The target is thiamine diphosphokinase from Roseobacteraceae, the enzyme that converts thiamine to thiamine diphosphate; the sequence may cover just one domain.

Target sequence: MIQPIVHAATPVTLLGGADIDAGDLNMCLRLAPMVVAADGGADHALRAGRSPVAVIGDMDSLTEAARTAFAAVLHPVAEQDTTDFEKCLTRIRAPLILAAGFLGGRLDHTLSTLGVLARLRACHVVLVTRDDVCVLLPAGESLWPLAAGLRLGVLPLGAARVSSAGLRWDLNDRAMAPDGLVSSSNAVASDPVRLQVAGPVLLTLPRQAAGVVTDVVLGR

Starting binder, a helical minibinder: SEEERRKKELLKKLEKQIKKLYKQQAALIEKVVELEENGDDDDEYDKAKEKLIKFFEIFDRFIAYFAKFLENGDVEAAEEAIKIYDELQEFYNQ

Backbone model:
Amino acid sequence: MIQPIVHAATPVTLLGGADIDAGDLNMCLRLAPMVVAADGGADHALRAGRSPVAVIGDMDSLTEAARTAFAAVLHPVAEQDTTDFEKCLTRIRAPLILAAGFLGGRLDHTLSTLGVLARLRACHVVLVTRDDVCVLLPAGESLWPLAAGLRLGVLPLGAARVSSAGLRWDLNDRAMAPDGLVSSSNAVASDPVRLQVAGPVLLTLPRQAAGVVTDVVLGR
Amino acid sequence: SEEERRKKELLKKLEKQIKKLYKQQAALIEKVVELEENGDDDDEYDKAKEKLIKFFEIFDRFIAYFAKFLENGDVEAAEEAIKIYDELQEFYNQ
């Protein structure tokens, strides 16, 4: 068992090294003002004038300015087979992690990030991009208070079975897989959306749904 | 040069200050976690969270000025960061 570097009673914003839209950063910080940076994500924190409580990773992407400013909270992790995203997720204990800067850059990093979510079953981690908010659905039933008309994706990250109610195109105990059935470009037909899930399934929603997603994850 | 010596002195001071700020931040975080885990009075827990959030806000202002100094040697930004450090000490010790 890995001892946490960060133990938080409140939501955490986790910053990665890929590009982060300024609007996304501001939204994450409003929802989760406690900041952790994954290696090169520390430069985003420095540029935005934010004080991370920890910088975690192999420390190969930091500028000298970020290394100087955050020297007291650098936590090098020497694991060779894990990404900085995974190094952070296994060392942060928090009720919610809003993660920005992990998608949209190099495709292999984006796919690796999704793979980490699926492998760790990390349903408390919400990924944020310019256009989307993404979260791994919990096993079993979950209820999502979403306005009719919102676009929605139900995207398996491995072998899965899904049932839904309240989607424009509901799923009725459907076997899904990345190389099989996926449900992109779906939409909310009625509030609330009910999802029943076995296996790793990513829910994608427009970025404006971030508040609702964080509330559902936090049980609010 | 004398200008370079001044910048080195400011850097050393700011590095010492930020190290102390991180110790104070860690203490505030620990207090919030202890109150949450022990099921203590919601009022005391809320007050500790508010103090931590306000500490973050002031510390972020310190970081913004320190970043300007690190980026371009802005001595006025370094001096402003030092003033904010003094503000943080007063706030923390209340």

The target's site combines loops (H7 to T10, P33, M34, G49 to V53, A72, V73 and R93) with helical residues (L46, A65, and T68 to F70). The binder meets it with its first two helices. All structures and outcomes here are computed, and none comes from an experiment. Each variant carries substitutions in the binder and is compared with the baseline, the best design so far, which stays in place unless a replacement is stated.

Problem: How does the starting design respond to Y to V at position 22, Q to V at 25, E to M at 36 and K to A at 49?

Solution: It ranks far lower, and no reliable pose emerges. In the baseline, Y22 hydrogen-bonds to the target's P52 backbone and rests against A72 and V73, while Q25, E36 and K49 lie by target V53, A9 and T10. Valine may be too short to replace the ring, though any of the substitutions could contribute.

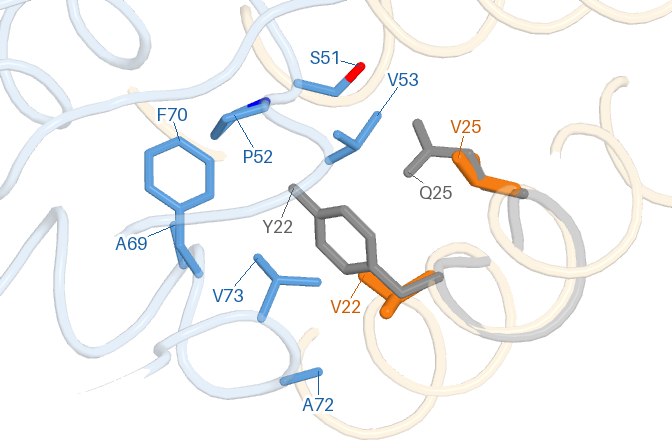
Y to V at 22 and Q to V at 25, overlaid on the baseline pose near target P52, V53 and A72, with old side chains gray, new ones orange and target residues blue. Each close-up shows one of several predicted models, with close polar atoms joined by dashes; a bond that most other predictions lack is treated as absent in the text.

Problem: What follows from E to K at position 15, Y to F at 45, F to Q at 56 and D to N at 60?

Solution: The rank is about the same. N60 gives up aspartate's salt bridge to target R50 but keeps the hydrogen bonds to the side chain and backbone of S51, suggesting that the charge is dispensable. K15 still meets target T68, Q56 only grazes M34 and V53, and F45 loses a faint contact with A9.

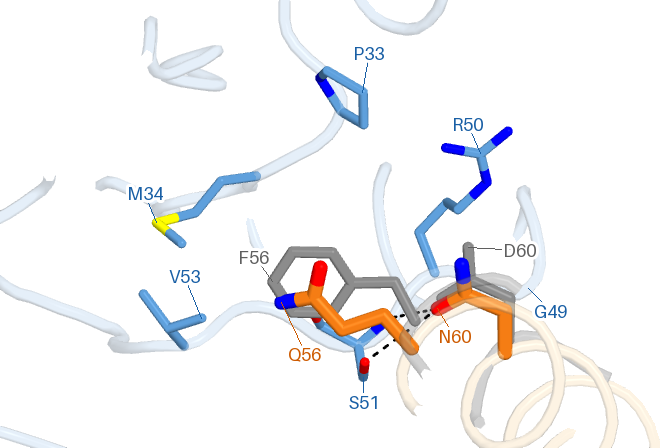
D to N at 60 and F to Q at 56, with target M34, R50, S51 and V53.

Problem: What about D to S at position 60 with L to I at 70?

Solution: The predicted effect is strongly negative. S60 still touches target R50, but both the salt bridge and the S51 hydrogen bonds vanish, probably because serine lacks the reach. On the target's helix, I70 keeps A65 but loses T68 and A69. Either loss could matter.

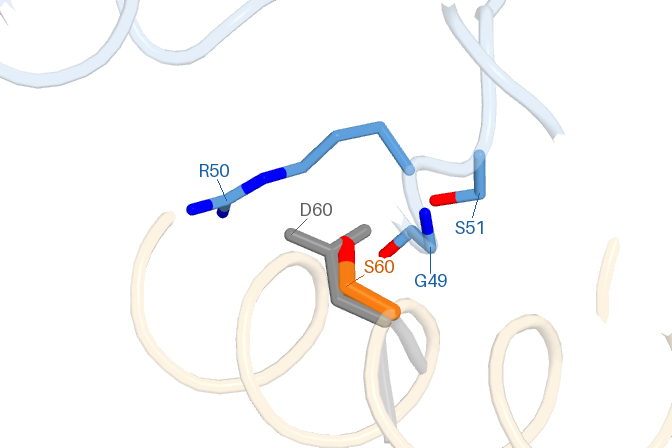
D to S at 60, beside target G49, R50 and S51.

Problem: How do Y to R at position 45 and D to E at 60 fare?

Solution: This variant ranks much worse. E60 preserves the salt bridge to target R50 but loses the hydrogen bonds to S51, and R45 has no lasting contact. Glutamate's extra carbon seems to misplace the carboxylate, so matching the charge appears insufficient.

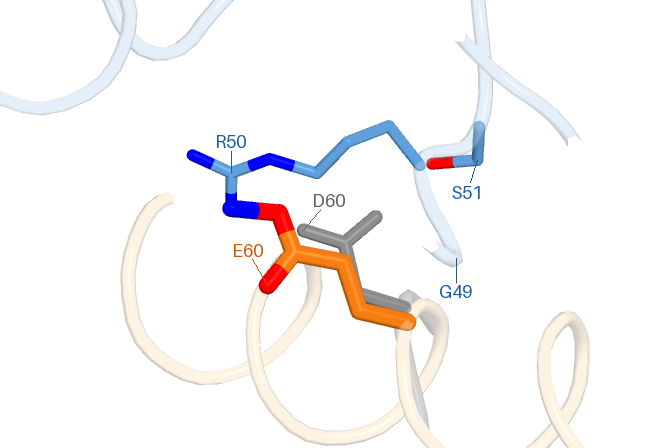
D to E at 60, beside target G49, R50 and S51.

Problem: What comes of Y to V at position 22, E to Q at 36, Y to H at 45 and F to N at 66?

Solution: The variant falls far lower in rank and cannot be placed confidently on the target. Valine at 22 again accompanies a lost pose, hinting that a large side chain belongs there. However, N66 also removes the ring that lay against target A69.

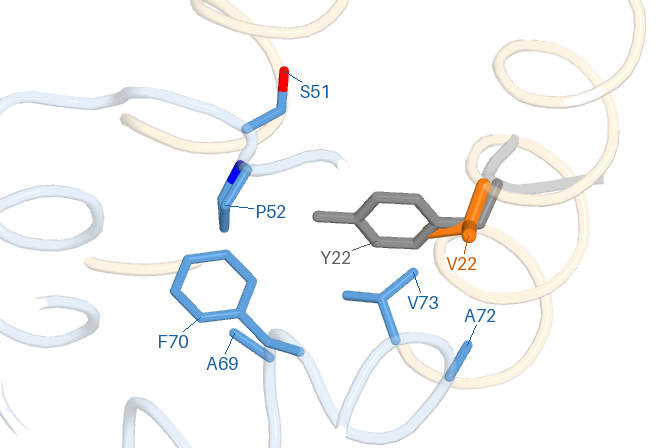
Y to V at 22, overlaid on the baseline pose near target P52, A72 and V73.

Problem: What happens with Y to F at position 22 and E to A at 34?

Solution: The ranking hardly moves. F22 cannot hydrogen-bond to target P52, but it keeps A72 and V73 and adds F70. The ring therefore seems more important than the hydroxyl in this largely nonpolar patch. Binder position 34 stays out of the interface.

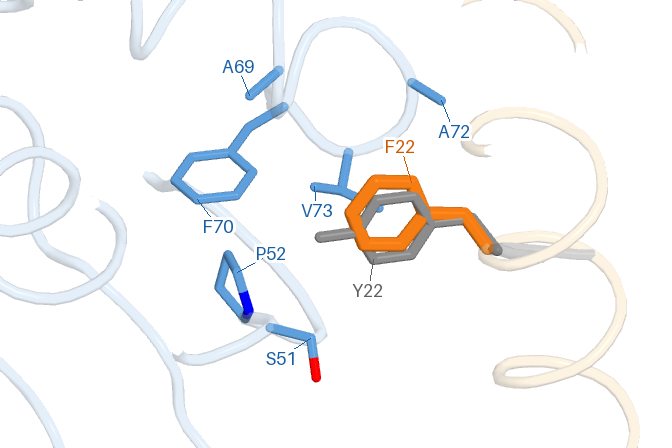
Y to F at 22, with target P52, F70, A72 and V73.

Problem: What is the effect of L to I at position 11, V to L at 33, F to E at 56 and F to H at 59?

Solution: It is predicted to destabilize the complex greatly. L33 extends from target H7 to A8 and A9, and H59 gains a hydrogen bond to S51, but I11 loses a light touch on T68. E56 leaves target V53 and only brushes M34. Since glutamine at 56 is tolerated, a charge beside this nonpolar patch is a plausible, unproven cause.

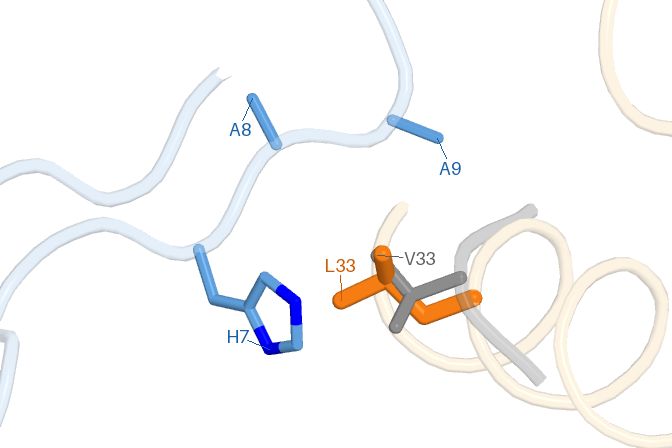
V to L at 33, with target H7, A8 and A9.

Problem: Where do E to H at position 36 and L to F at 52 leave the design?

Solution: It ranks about level with the baseline. H36 lies against target A9, as glutamate does. The larger F52 turns a marginal contact with target M34 into packing against M34 and T10, with no evident benefit.

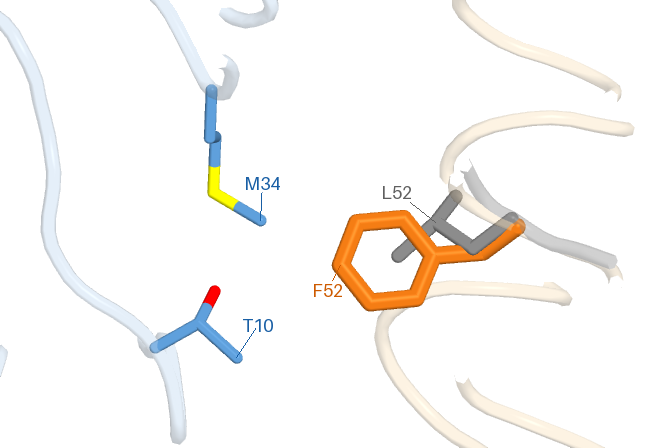
L to F at 52, with target T10 and M34.

Problem: What results from Y to F at position 22, E to H at 36, and E to A at both 44 and 90?

Solution: This variant ranks higher and becomes the baseline, with all its substitutions carried forward. F22 again adds target F70, H36 stays against A9, and binder Q25 gains a hydrogen bond to the target's P52 backbone. A44 and A90 make no lasting contact. F22 and H36 each appeared in a neutral variant, so the gain may reflect their combination, reduced negative charge or alanine's preference for helices.

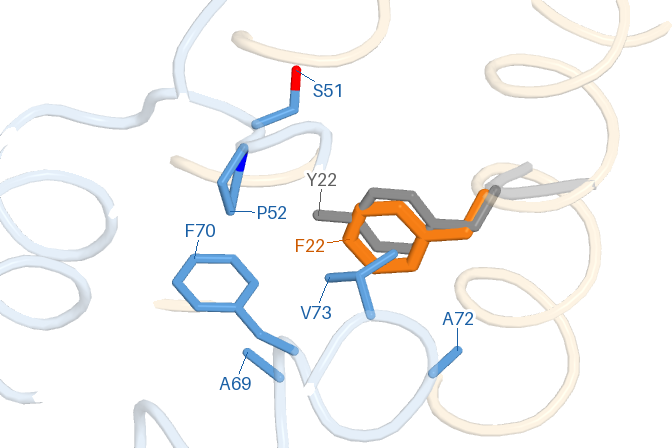
Y to F at 22, near target P52, F70, A72 and V73.

Problem: How do I to A at position 18 and I to N at 29 compare?

Solution: The predicted effect is positive, and both substitutions enter the baseline. N29 gives up target V53, keeps M34 and hydrogen-bonds to the H7 backbone, suiting a loop with an available polar group. A18 retains only slight contact with target A69, while binder K19 now reaches A72 and F22 reaches P52. The smaller side chain may let the helix settle, but neither substitution is tested alone.

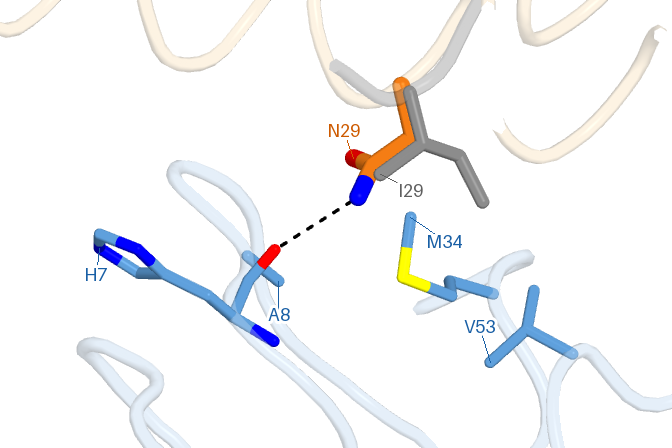
I to N at 29, with target H7, M34 and V53.

Problem: What do K to M at position 19 and E to S at 37 do?

Solution: They leave the rank essentially unchanged. M19 meets target A72 as lysine does, while S37 loses glutamate's hydrogen bond to H7. That bond appears to contribute little.

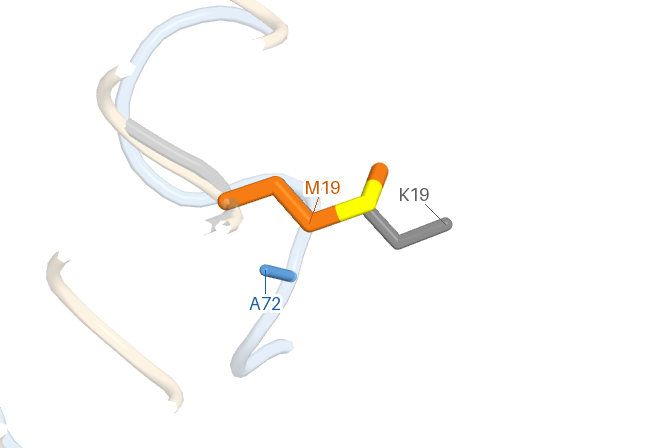
K to M at 19, beside target A72.

Problem: How does the baseline take N to Y at position 29 with D to Q at 60?

Solution: The variant ranks far worse. Y29 trades the bond to the target's H7 backbone for contact with V53. Q60 hydrogen-bonds to target R50 and S51 without a salt bridge, and binder F22 shifts from target P52 to S51. Both new side chains are larger and may push the helices out of position.

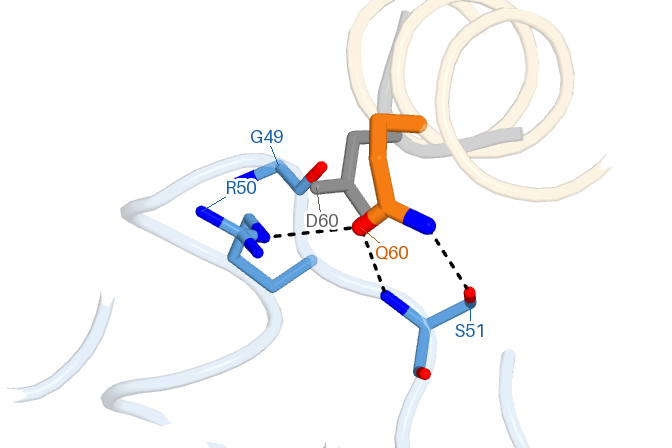
D to Q at 60, beside target G49, R50 and S51.

Problem: What is the outcome of F to L at position 56 and A to L at 64?

Solution: The predicted effect is roughly neutral. F56 covers target P33, M34 and V53, whereas L56 only skims P33, M34 and S51. L64 makes fuller contact with target G49 and may compensate, although the earlier glutamine also suggests that 56 can do without a ring.

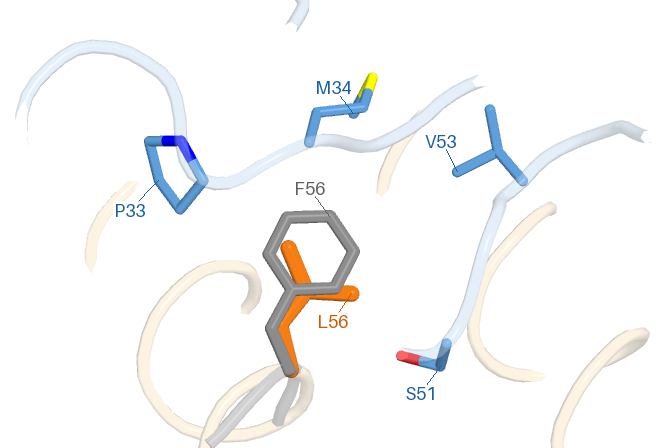
F to L at 56, with target P33, M34, S51 and V53.

Problem: What happens with F to Y at position 22, Q to R at 25, H to F at 36 and F to Y at 66?

Solution: The design ranks much lower. Y22 leaves target P52 and hydrogen-bonds to the A69 backbone, R25 adds bonds to S51 and P52, and F36 and Y66 keep A9 and A69 respectively. Binder K19 and N29 lose target A72 and M34. Tyrosine at 22 serves in the starting design, so the bulkier R25 or Y66 may be responsible.

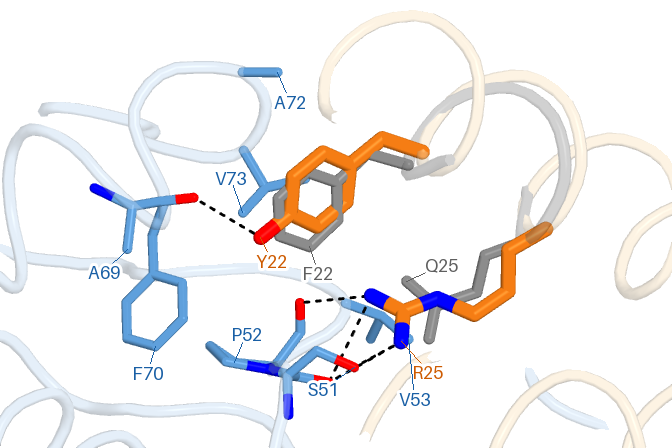
F to Y at 22 and Q to R at 25, with target S51, P52, V53 and A69.

Problem: How do L to I at position 52 and F to L at 59 perform?

Solution: The predicted effect is negative. I52 loses a faint contact with target M34, L59 still lies against S51, and binder F22 slips from target P52 to S51. These small changes do not clearly explain the drop.

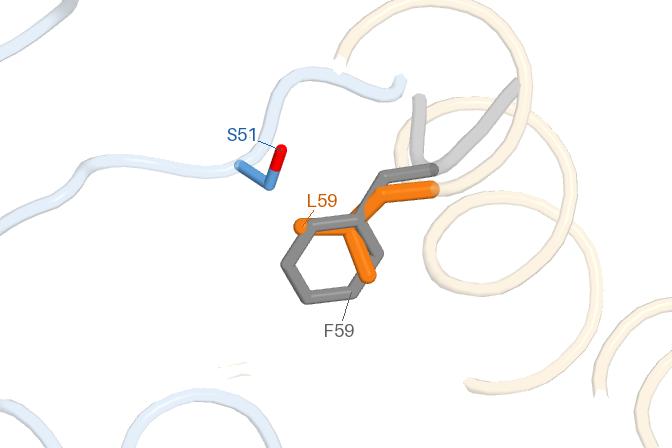
F to L at 59, beside target S51.

Problem: What follows from K to Y at position 19 and L to G at 70?

Solution: The pair is predicted to destabilize the complex severely. Y19 keeps target A72, but G70 loses all of leucine's contact with A65, T68 and A69. Glycine, which has no side chain and tends to loosen helices, is the likelier cause.

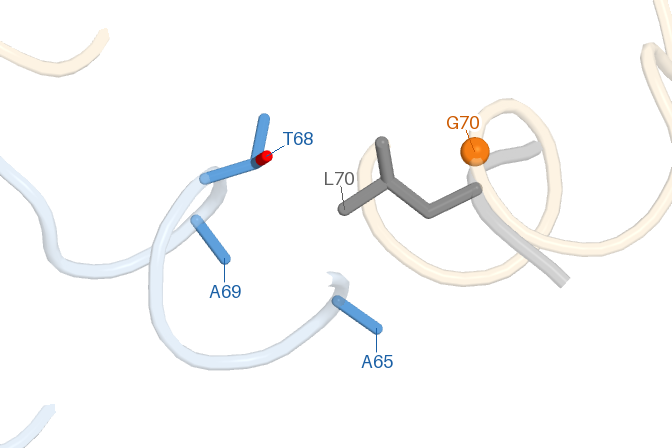
L to G at 70, facing target A65, T68 and A69.

Problem: What about E to N at position 37 and D to L at 60?

Solution: This variant ranks far lower, and its placement is uncertain. Leucine's side chain cannot form aspartate's polar bonds with target R50 and S51. Because losing the bond from binder E37 to target H7 was tolerated earlier, suspicion falls on position 60.

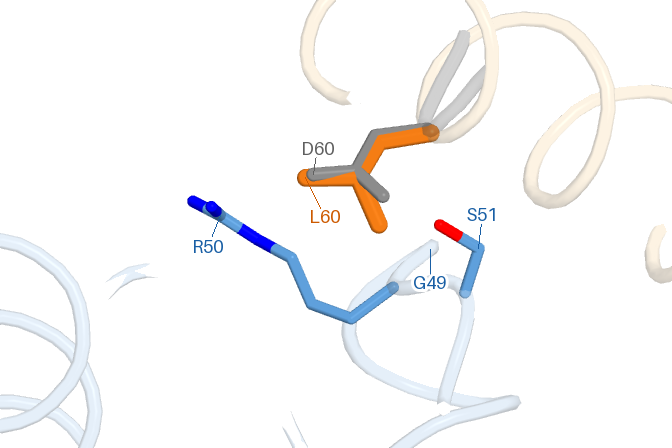
D to L at 60, overlaid on the baseline pose near target R50 and S51.

Problem: What comes of E to L at position 15, N to Y at 29, V to K at 33 and H to Y at 36?

Solution: The predicted effect is large and negative. L15 and Y36 keep target T68 and A9, and Y29 bonds to the H7 backbone while spreading over H7, A8 and M34. K33 loses target A8, and binder F22 loses P52. Both variants with Y29 rank far lower, suggesting crowding, though other substitutions accompany it each time.

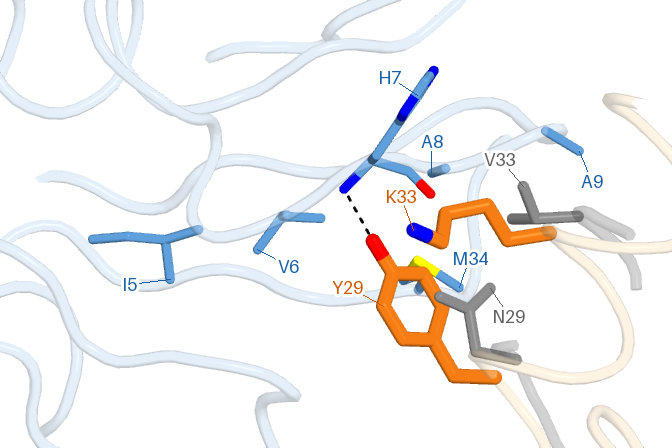
N to Y at 29 and V to K at 33, with target H7, A8, A9 and M34.

The best design overall carries I to A at position 18, Y to F at 22, I to N at 29, E to H at 36, and E to A at 44 and 90. It ranks higher than the start, and its interface is predicted with confidence.

Final binder: SEEERRKKELLKKLEKQAKKLFKQQAALNEKVVELHENGDDDDAYDKAKEKLIKFFEIFDRFIAYFAKFLENGDVEAAEEAIKIYDELQAFYNQ

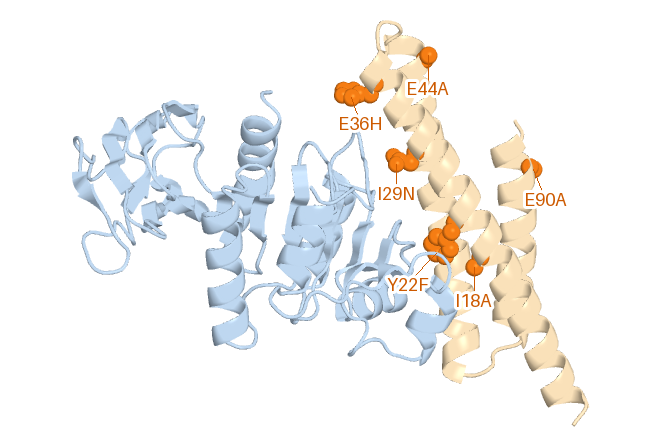
The final complex, with the target pale blue, the binder pale orange and the side chains that differ from the start as orange spheres.

For this target, the predictions favor a short polar side chain at binder position 60 that hydrogen-bonds to target S51: aspartate, which also pairs with R50, or asparagine. They favor an aromatic ring at 22 against target P52, F70, A72 and V73, and leucine at 70 against A65, T68 and A69. Asparagine at 29, bonded to the target's H7 backbone, does well together with alanine at 18. Binder F59, I63 and F66 line the surface between these anchors and are best retained, while positions 15, 19, 36, 37 and 56 tolerate some change.

The predictions disfavor serine, glutamate, glutamine or leucine at 60, valine at 22, tyrosine at 29, isoleucine or glycine at 70, and possibly a negative charge at 56. Because the substitutions come in groups, these preferences are inferences, and extra contacts alone are a poor guide to a higher rank.